Student: The target is an EfeO-type cupredoxin-like domain-containing protein from unclassified candidate division Zixibacteria, and the binder is a 94-residue minibinder.

Target sequence: MGANHPKEEEGIIMEPTTPKKTVAVVTDGESFTVAPGQVTMYAGDTVEFHNLTGQEMTIIFPEINIFGKNMVATAPDETVSLTIPEGFTKYGSYPYAVYFQSRRVFAHASMPIIIIYPRRD

Starting binder: NEEEKRKKELAEAKKEFLKALEKFDIDNKKEVKDFIKFLKKFLKKLEKVNIKFPKEEALDEMIFFAKQLIKNLEEGQYEEAKELMKILKSALQN

This is the structural model for those sequences.
Amino acid sequence: MGANHPKEEEGIIMEPTTPKKTVAVVTDGESFTVAPGQVTMYAGDTVEFHNLTGQEMTIIFPEINIFGKNMVATAPDETVSLTIPEGFTKYGSYPYAVYFQSRRVFAHASMPIIIIYPRRD
Amino acid sequence: NEEEKRKKELAEAKKEFLKALEKFDIDNKKEVKDFIKFLKKFLKKLEKVNIKFPKEEALDEMIFFAKQLIKNLEEGQYEEAKELMKILKSALQN
């Protein structure tokens, strides 16, 4: 019931209570890959997208309310942090797309996905 | 052969989508309802092709964007739809 209450998180556990997820976007010179292809997140979580492709890219989300935008442009070698509002309630699986303006192609390797669950305390 | 049939159906779907995007005037509100109707019909066609050629990434992408455009237009998100259409036209011409 309350024996393992989160109070012991003050120093150690508080750091993992809002874990940062990392998604890298990379290239082998021929195609572009999003890794990992699936990220599980909770309302309030932050994801970092690392553009390691050397090219400008646009991330296209299917729902504007996940991160406040449905398109996020990133410069070459830029990292963008996006946070799901703590009050977000449309839980589920959200495929997204990554577009490269200079090559006019999308990243290939199946549609990448963000899965959003309710936060558990 | 099956690979040539797959490439032909994919190319035909891409051409149909591009042609419709180029013809659609998003600033003409009378056309918006007709374009939504087109997108829903086109989506059903894409889903039938996807059954025949599963795991075709270009089909998955077109299905995703057709759904996204329908959502944008039905919810009055016209600026978002315009930006998406710009990307799609560029990608489909490639």

Where do they meet?

Tutor: The binder's third and fourth helices cover a largely hydrophobic patch of target strands, including Ile60, Met71, Tyr96, Ala97, Tyr99 and Phe106. Target loops add Pro62, Glu63, Ile64, Asn70, His108, Ala109 and Met111. All structures and outcomes here are computational predictions, not experimental measurements.

Student: The starting binder is our template, which a variant replaces only by ranking higher. Which binds more strongly, the template or Glu57Lys + Glu80Asp?

Tutor: The template, by a wide predicted margin. Its Glu57, in helix 3, hydrogen-bonds to target His108 and the Ala109 backbone, while Glu80, in helix 4, rests against target Asn70. The variant has no reliable docked position. Lysine reverses a charge and cannot accept those hydrogen bonds, and aspartate shortens the reach, but either swap could be responsible.

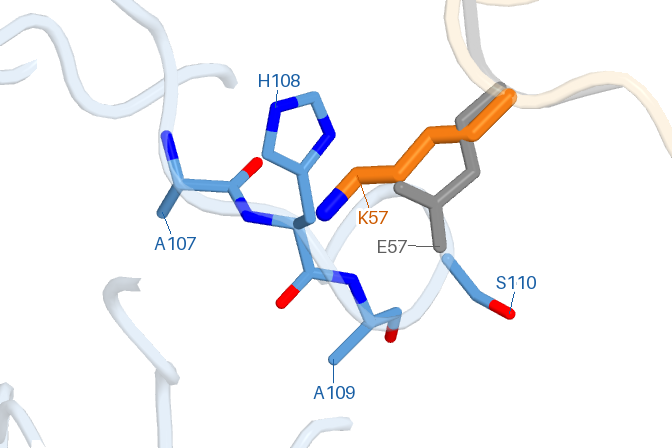
Glu57Lys overlaid on the template's pose near target His108 and Ala109, with the old side chain gray, the new one orange and target residues blue. These views use one predicted model apiece and draw its polar contacts as dashes; the discussion ignores those that don't recur across predictions.

Student: How would Ile87Trp change engagement with the target?

Tutor: It greatly weakens predicted engagement. Binder Ile87, in helix 4, nestles among target Ile60, Met71, Tyr99 and Phe106. With tryptophan, no convincing complex emerges, perhaps because the double ring is too large for that space.

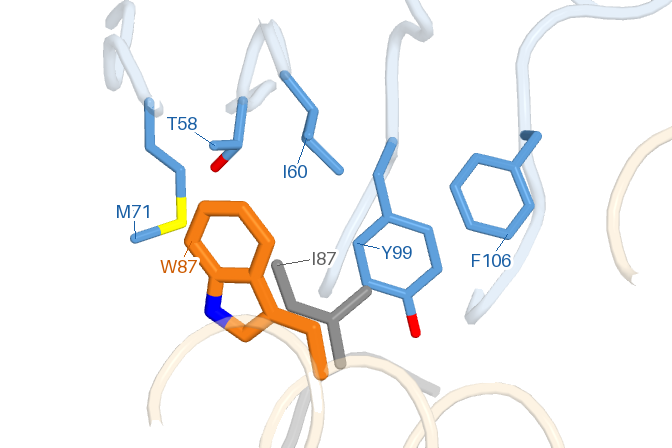
Ile87Trp with target Ile60, Met71, Tyr99 and Phe106.

Student: Is Ile87Leu a better binder, worse or equivalent?

Tutor: Much worse in the prediction, again without a dependable pose. Leucine matches isoleucine in size and hydrophobicity but branches farther from the backbone. Together with the tryptophan result, that suggests this pocket selects for shape.

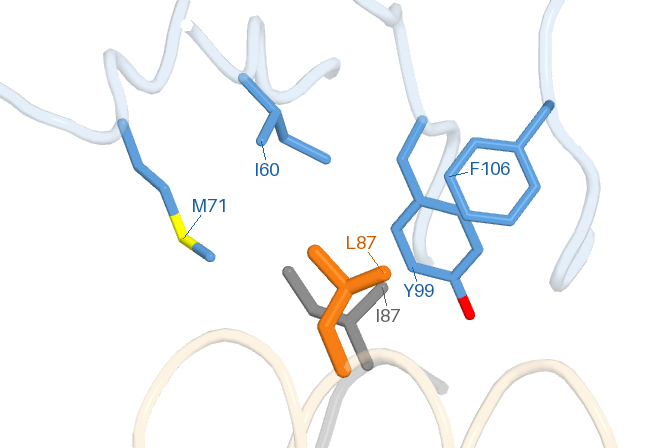
Ile87Leu with target Ile60, Met71, Tyr99 and Phe106.

Student: Does Ile87Leu + Gln93Lys tighten or loosen the complex?

Tutor: It loosens the modelled complex greatly, leaving the docking uncertain. Binder Gln93, at the end of helix 4, only grazes target Arg104. Lysine there might be repelled, but Ile87Leu already fares badly alone, so we learn only that Gln93Lys does not rescue it.

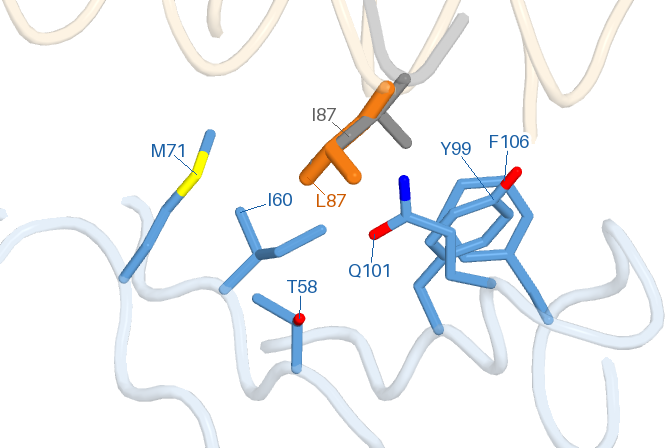
Ile87Leu, from the paired variant, with target Ile60, Met71, Tyr99 and Phe106.

Student: Would you label Glu61His beneficial, detrimental or neutral?

Tutor: Beneficial, by the prediction. Binder Glu61, in helix 3, lies against target Phe106, and histidine keeps that contact while also reaching Met111. A largely uncharged ring probably suits these nonpolar neighbors better than a carboxylate. Binder Phe64 also trades target Pro95 for Ile60. His61 joins the template.

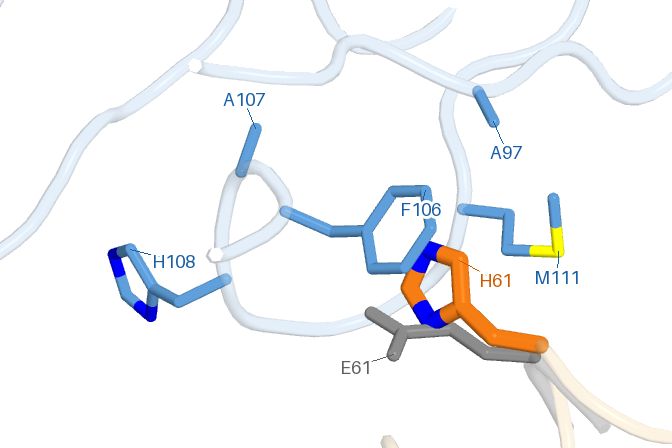
Glu61His with target Phe106, His108 and Met111.

Student: How does His61Val + Glu80Leu rank against this new template?

Tutor: The template is predicted to bind far more strongly. Valine still touches target Phe106 but no longer Met111. At binder position 80, leucine keeps target Asn70 and exchanges Ile64 for Met71, while binder Glu57 stops packing against target Ala109. Valine's shorter reach may matter, though the two effects cannot be separated.

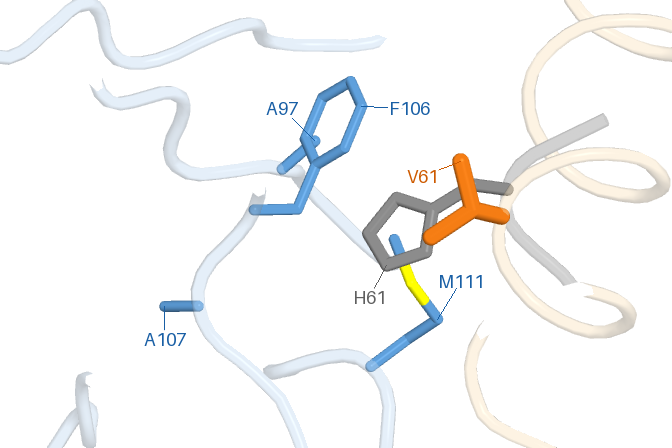
His61Val with target Phe106 and Met111.

Student: What does Asp60Ser do to engagement?

Tutor: It weakens it sharply in the model. Binder Asp60, in helix 3, leans on target Met111, whereas serine merely brushes Ala109. Losing that packing may contribute on this template, although it is a small change for such a large drop.

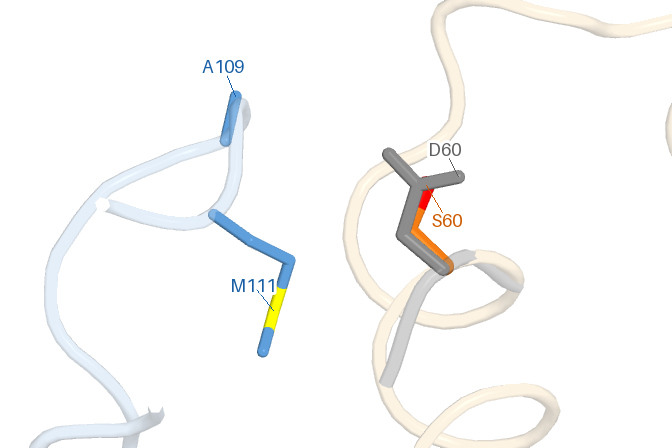
Asp60Ser with target Ala109 and Met111.

Student: How do you evaluate Phe65Glu?

Tutor: As a far worse predicted binder. Phe65, in binder helix 3, covers target Ile60 and Phe106. Glutamate retains only Phe106, and binder Ala91 loses its own contact with that ring. Burying a charge in this oily patch is probably costly.

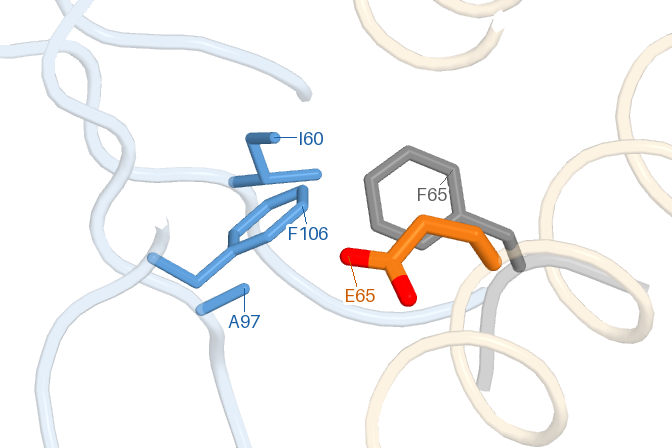
Phe65Glu with target Ile60, Ala97 and Phe106.

Student: Is the complex tighter or looser with Ala91Asp?

Tutor: Much looser, as computed. Binder Ala91, late in helix 4, fits against target Tyr99 and Phe106. The aspartate variant finds no trustworthy placement, plausibly because a larger, charged group cannot sit where a methyl meets aromatic rings.

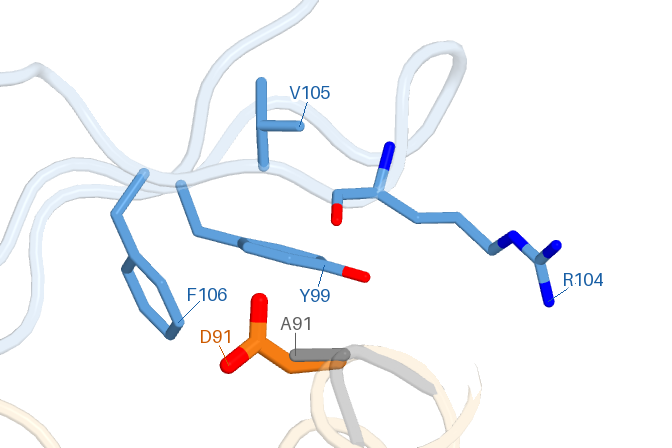
Ala91Asp overlaid on the template's pose, with target Tyr99, Arg104 and Phe106.

Student: Which label fits Glu83Leu?

Tutor: Detrimental, though the predicted loss is smaller than the earlier ones. At this position in binder helix 4, glutamate and leucine both touch target Met71, so the contacts do not explain it. A hydrophobic partner for methionine is not automatically an improvement.

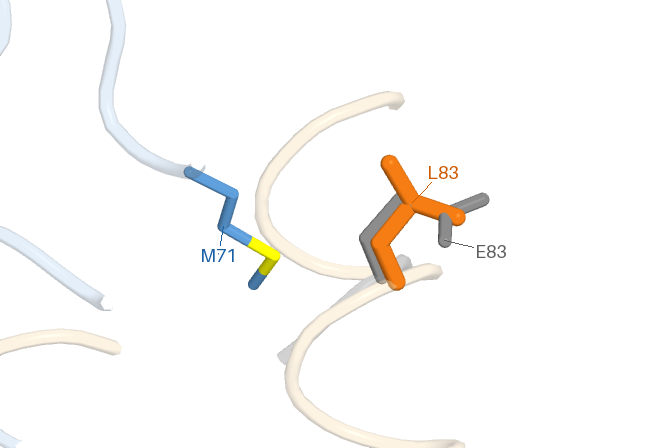
Glu83Leu with target Met71.

Student: Which ranks higher, Gln77Glu or the template?

Tutor: The template, with much stronger predicted binding. Binder position 77 lies in the loop between helices 3 and 4, and both side chains just skim target Ile64. With that contact unchanged, one possible cause is the added negative charge, since the same target loop carries Glu63.

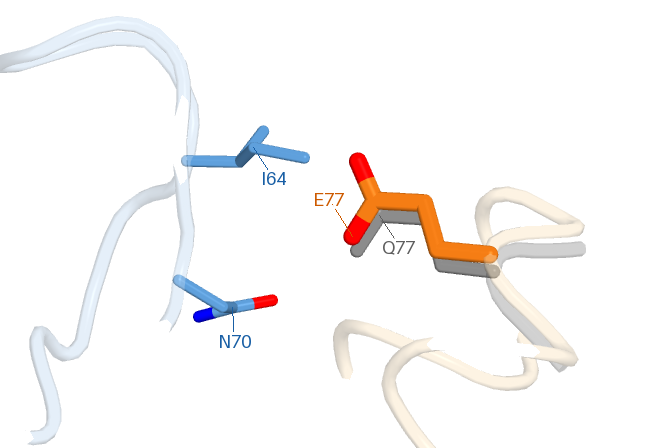
Gln77Glu with target Ile64 and Asn70.

Student: How does Phe64Leu affect engagement?

Tutor: Predicted engagement falls steeply. Binder Phe64, in helix 3, spans target Ile60, Pro62, Tyr96, Ala97 and Met111. Leucine lets go of Ile60 and Ala97, and although binder Phe65 picks up Ala97, the smaller side chain seems unable to replace the broad ring.

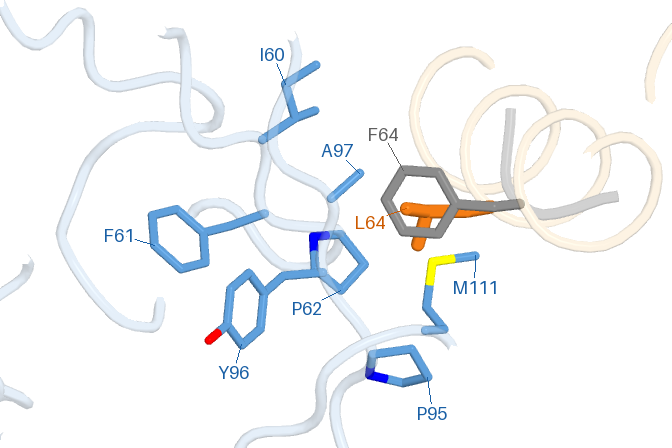
Phe64Leu with target Ile60, Pro62, Tyr96, Ala97 and Met111.

Student: Is Gln77Arg better, worse or equivalent?

Tutor: A better binder in the model. Arginine settles against target Ile64, which glutamine hardly reaches, while binder Glu80 gives up that contact. Farther away, binder Ser90 gains hydrogen bonds to target Arg104. Arginine's length may help, and a preference for positive charge would also fit the Gln77Glu result, though no salt bridge appears. The template now carries His61 and Arg77.

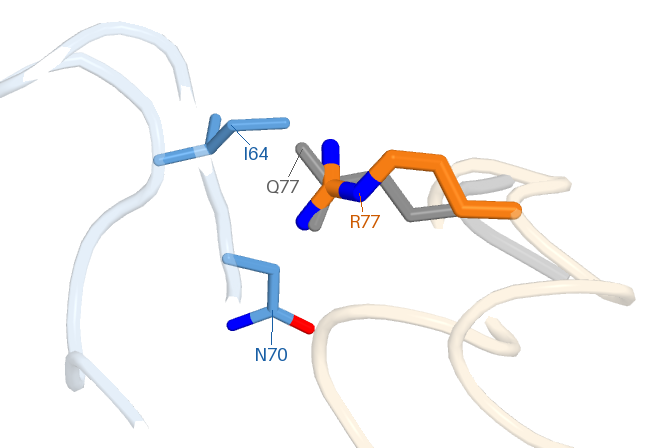
Gln77Arg with target Ile64 and Asn70.

Student: Does Glu57Asp + Phe64Ile tighten the complex or loosen it?

Tutor: It loosens it severely in the prediction, and no credible pose remains. Aspartate keeps the charge but may fall short of target His108 and Ala109. Isoleucine removes the ring that spreads across target Pro62, Tyr96 and their neighbors. Phe64Leu makes the second swap suspect, but neither is isolated here.

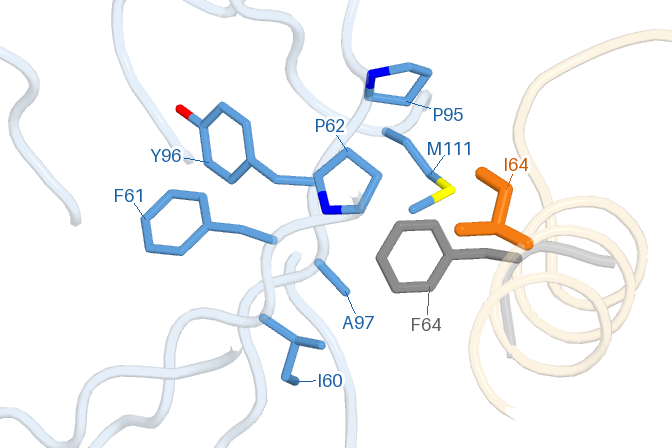
Phe64Ile overlaid on the template's pose, with target Ile60, Pro62, Tyr96 and Met111.

Student: What label does Ala13Leu + Met85Ala get?

Tutor: Beneficial, according to the model. Neither binder position, 13 in helix 1 or 85 in helix 4, makes lasting contact with the target before or after. Binder Phe65 does regain packing against target Ile60. The swaps might adjust how the helices sit together, but that is conjecture, and neither can take the credit alone. Both enter the template.

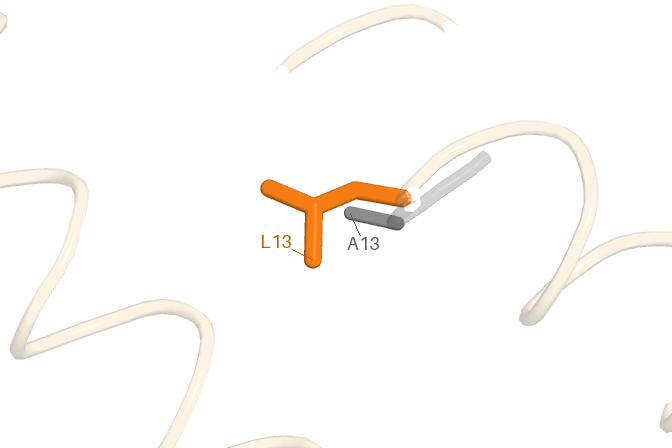
Ala13Leu, with no target residue close enough to be drawn.

Student: And how does Phe53Tyr + Asp60Ser rank against the template?

Tutor: They look equivalent in predicted binding, so the template stays. Binder position 53, in a loop, has no persistent target contact with either ring. Serine now keeps the packing against target Met111, while binder Lys71 comes near the like-charged target Lys90. The earlier Asp60Ser penalty therefore seems to depend on context, whether that is Tyr53 or the swaps adopted since.

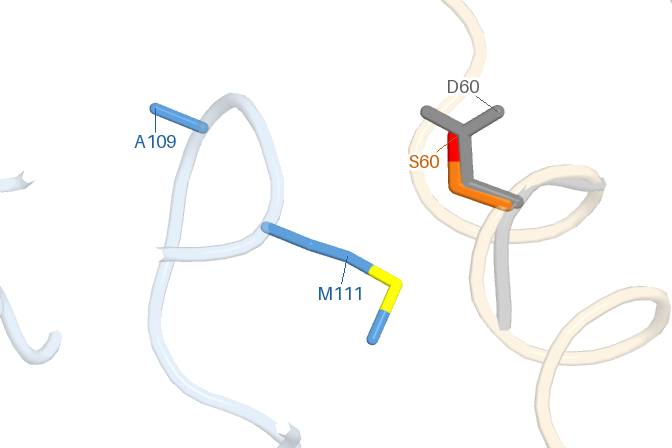
Asp60Ser, from the paired variant, with target Ala109 and Met111.

Student: Which design is best overall?

Tutor: The one carrying Ala13Leu + Glu61His + Gln77Arg + Met85Ala. It has a confidently modelled interface and ranks far above the start in predicted binding.

Its sequence is: NEEEKRKKELAELKKEFLKALEKFDIDNKKEVKDFIKFLKKFLKKLEKVNIKFPKEEALDHMIFFAKQLIKNLEEGRYEEAKELAKILKSALQN

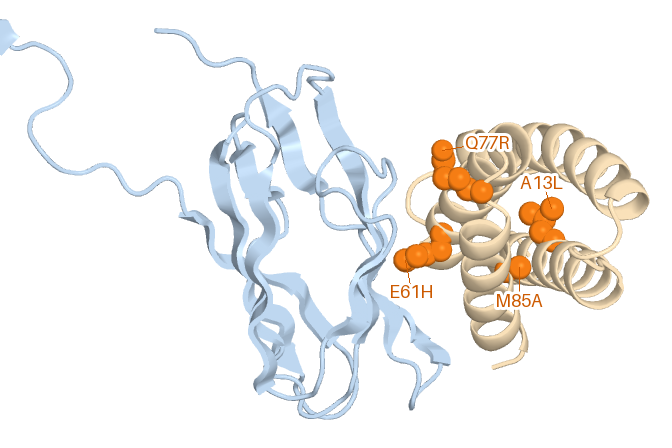
The whole final complex, with the target pale blue, the binder pale orange and side chains that differ from the start as orange spheres.

Student: So what does this target want from a binder?

Tutor: The predictions favor a closely fitted hydrophobic center. That means phenylalanines at binder positions 64 and 65 over the patch around target Ile60, isoleucine at 87 among target Ile60, Met71, Tyr99 and Phe106, and a small alanine at 91 against Phe106.

Around it, they favor binder His61 across target Phe106 and Met111, Arg77 against target Ile64, and Glu83 over leucine beside target Met71. The best design also retains binder Glu57 by target His108, a salt bridge from binder Lys71 to target Glu63, and hydrogen bonds from binder Ser90 and Asn94 to target Tyr99 and Arg104, respectively, though none of these is tested alone. Away from the interface, Leu13 and Ala85 are favored as a pair.

The predictions argue against negative charge at binder positions 65, 77 and 91, a smaller aliphatic side chain at 64, and extra bulk or different branching at 87. Serine at 60 is tolerated only in some settings.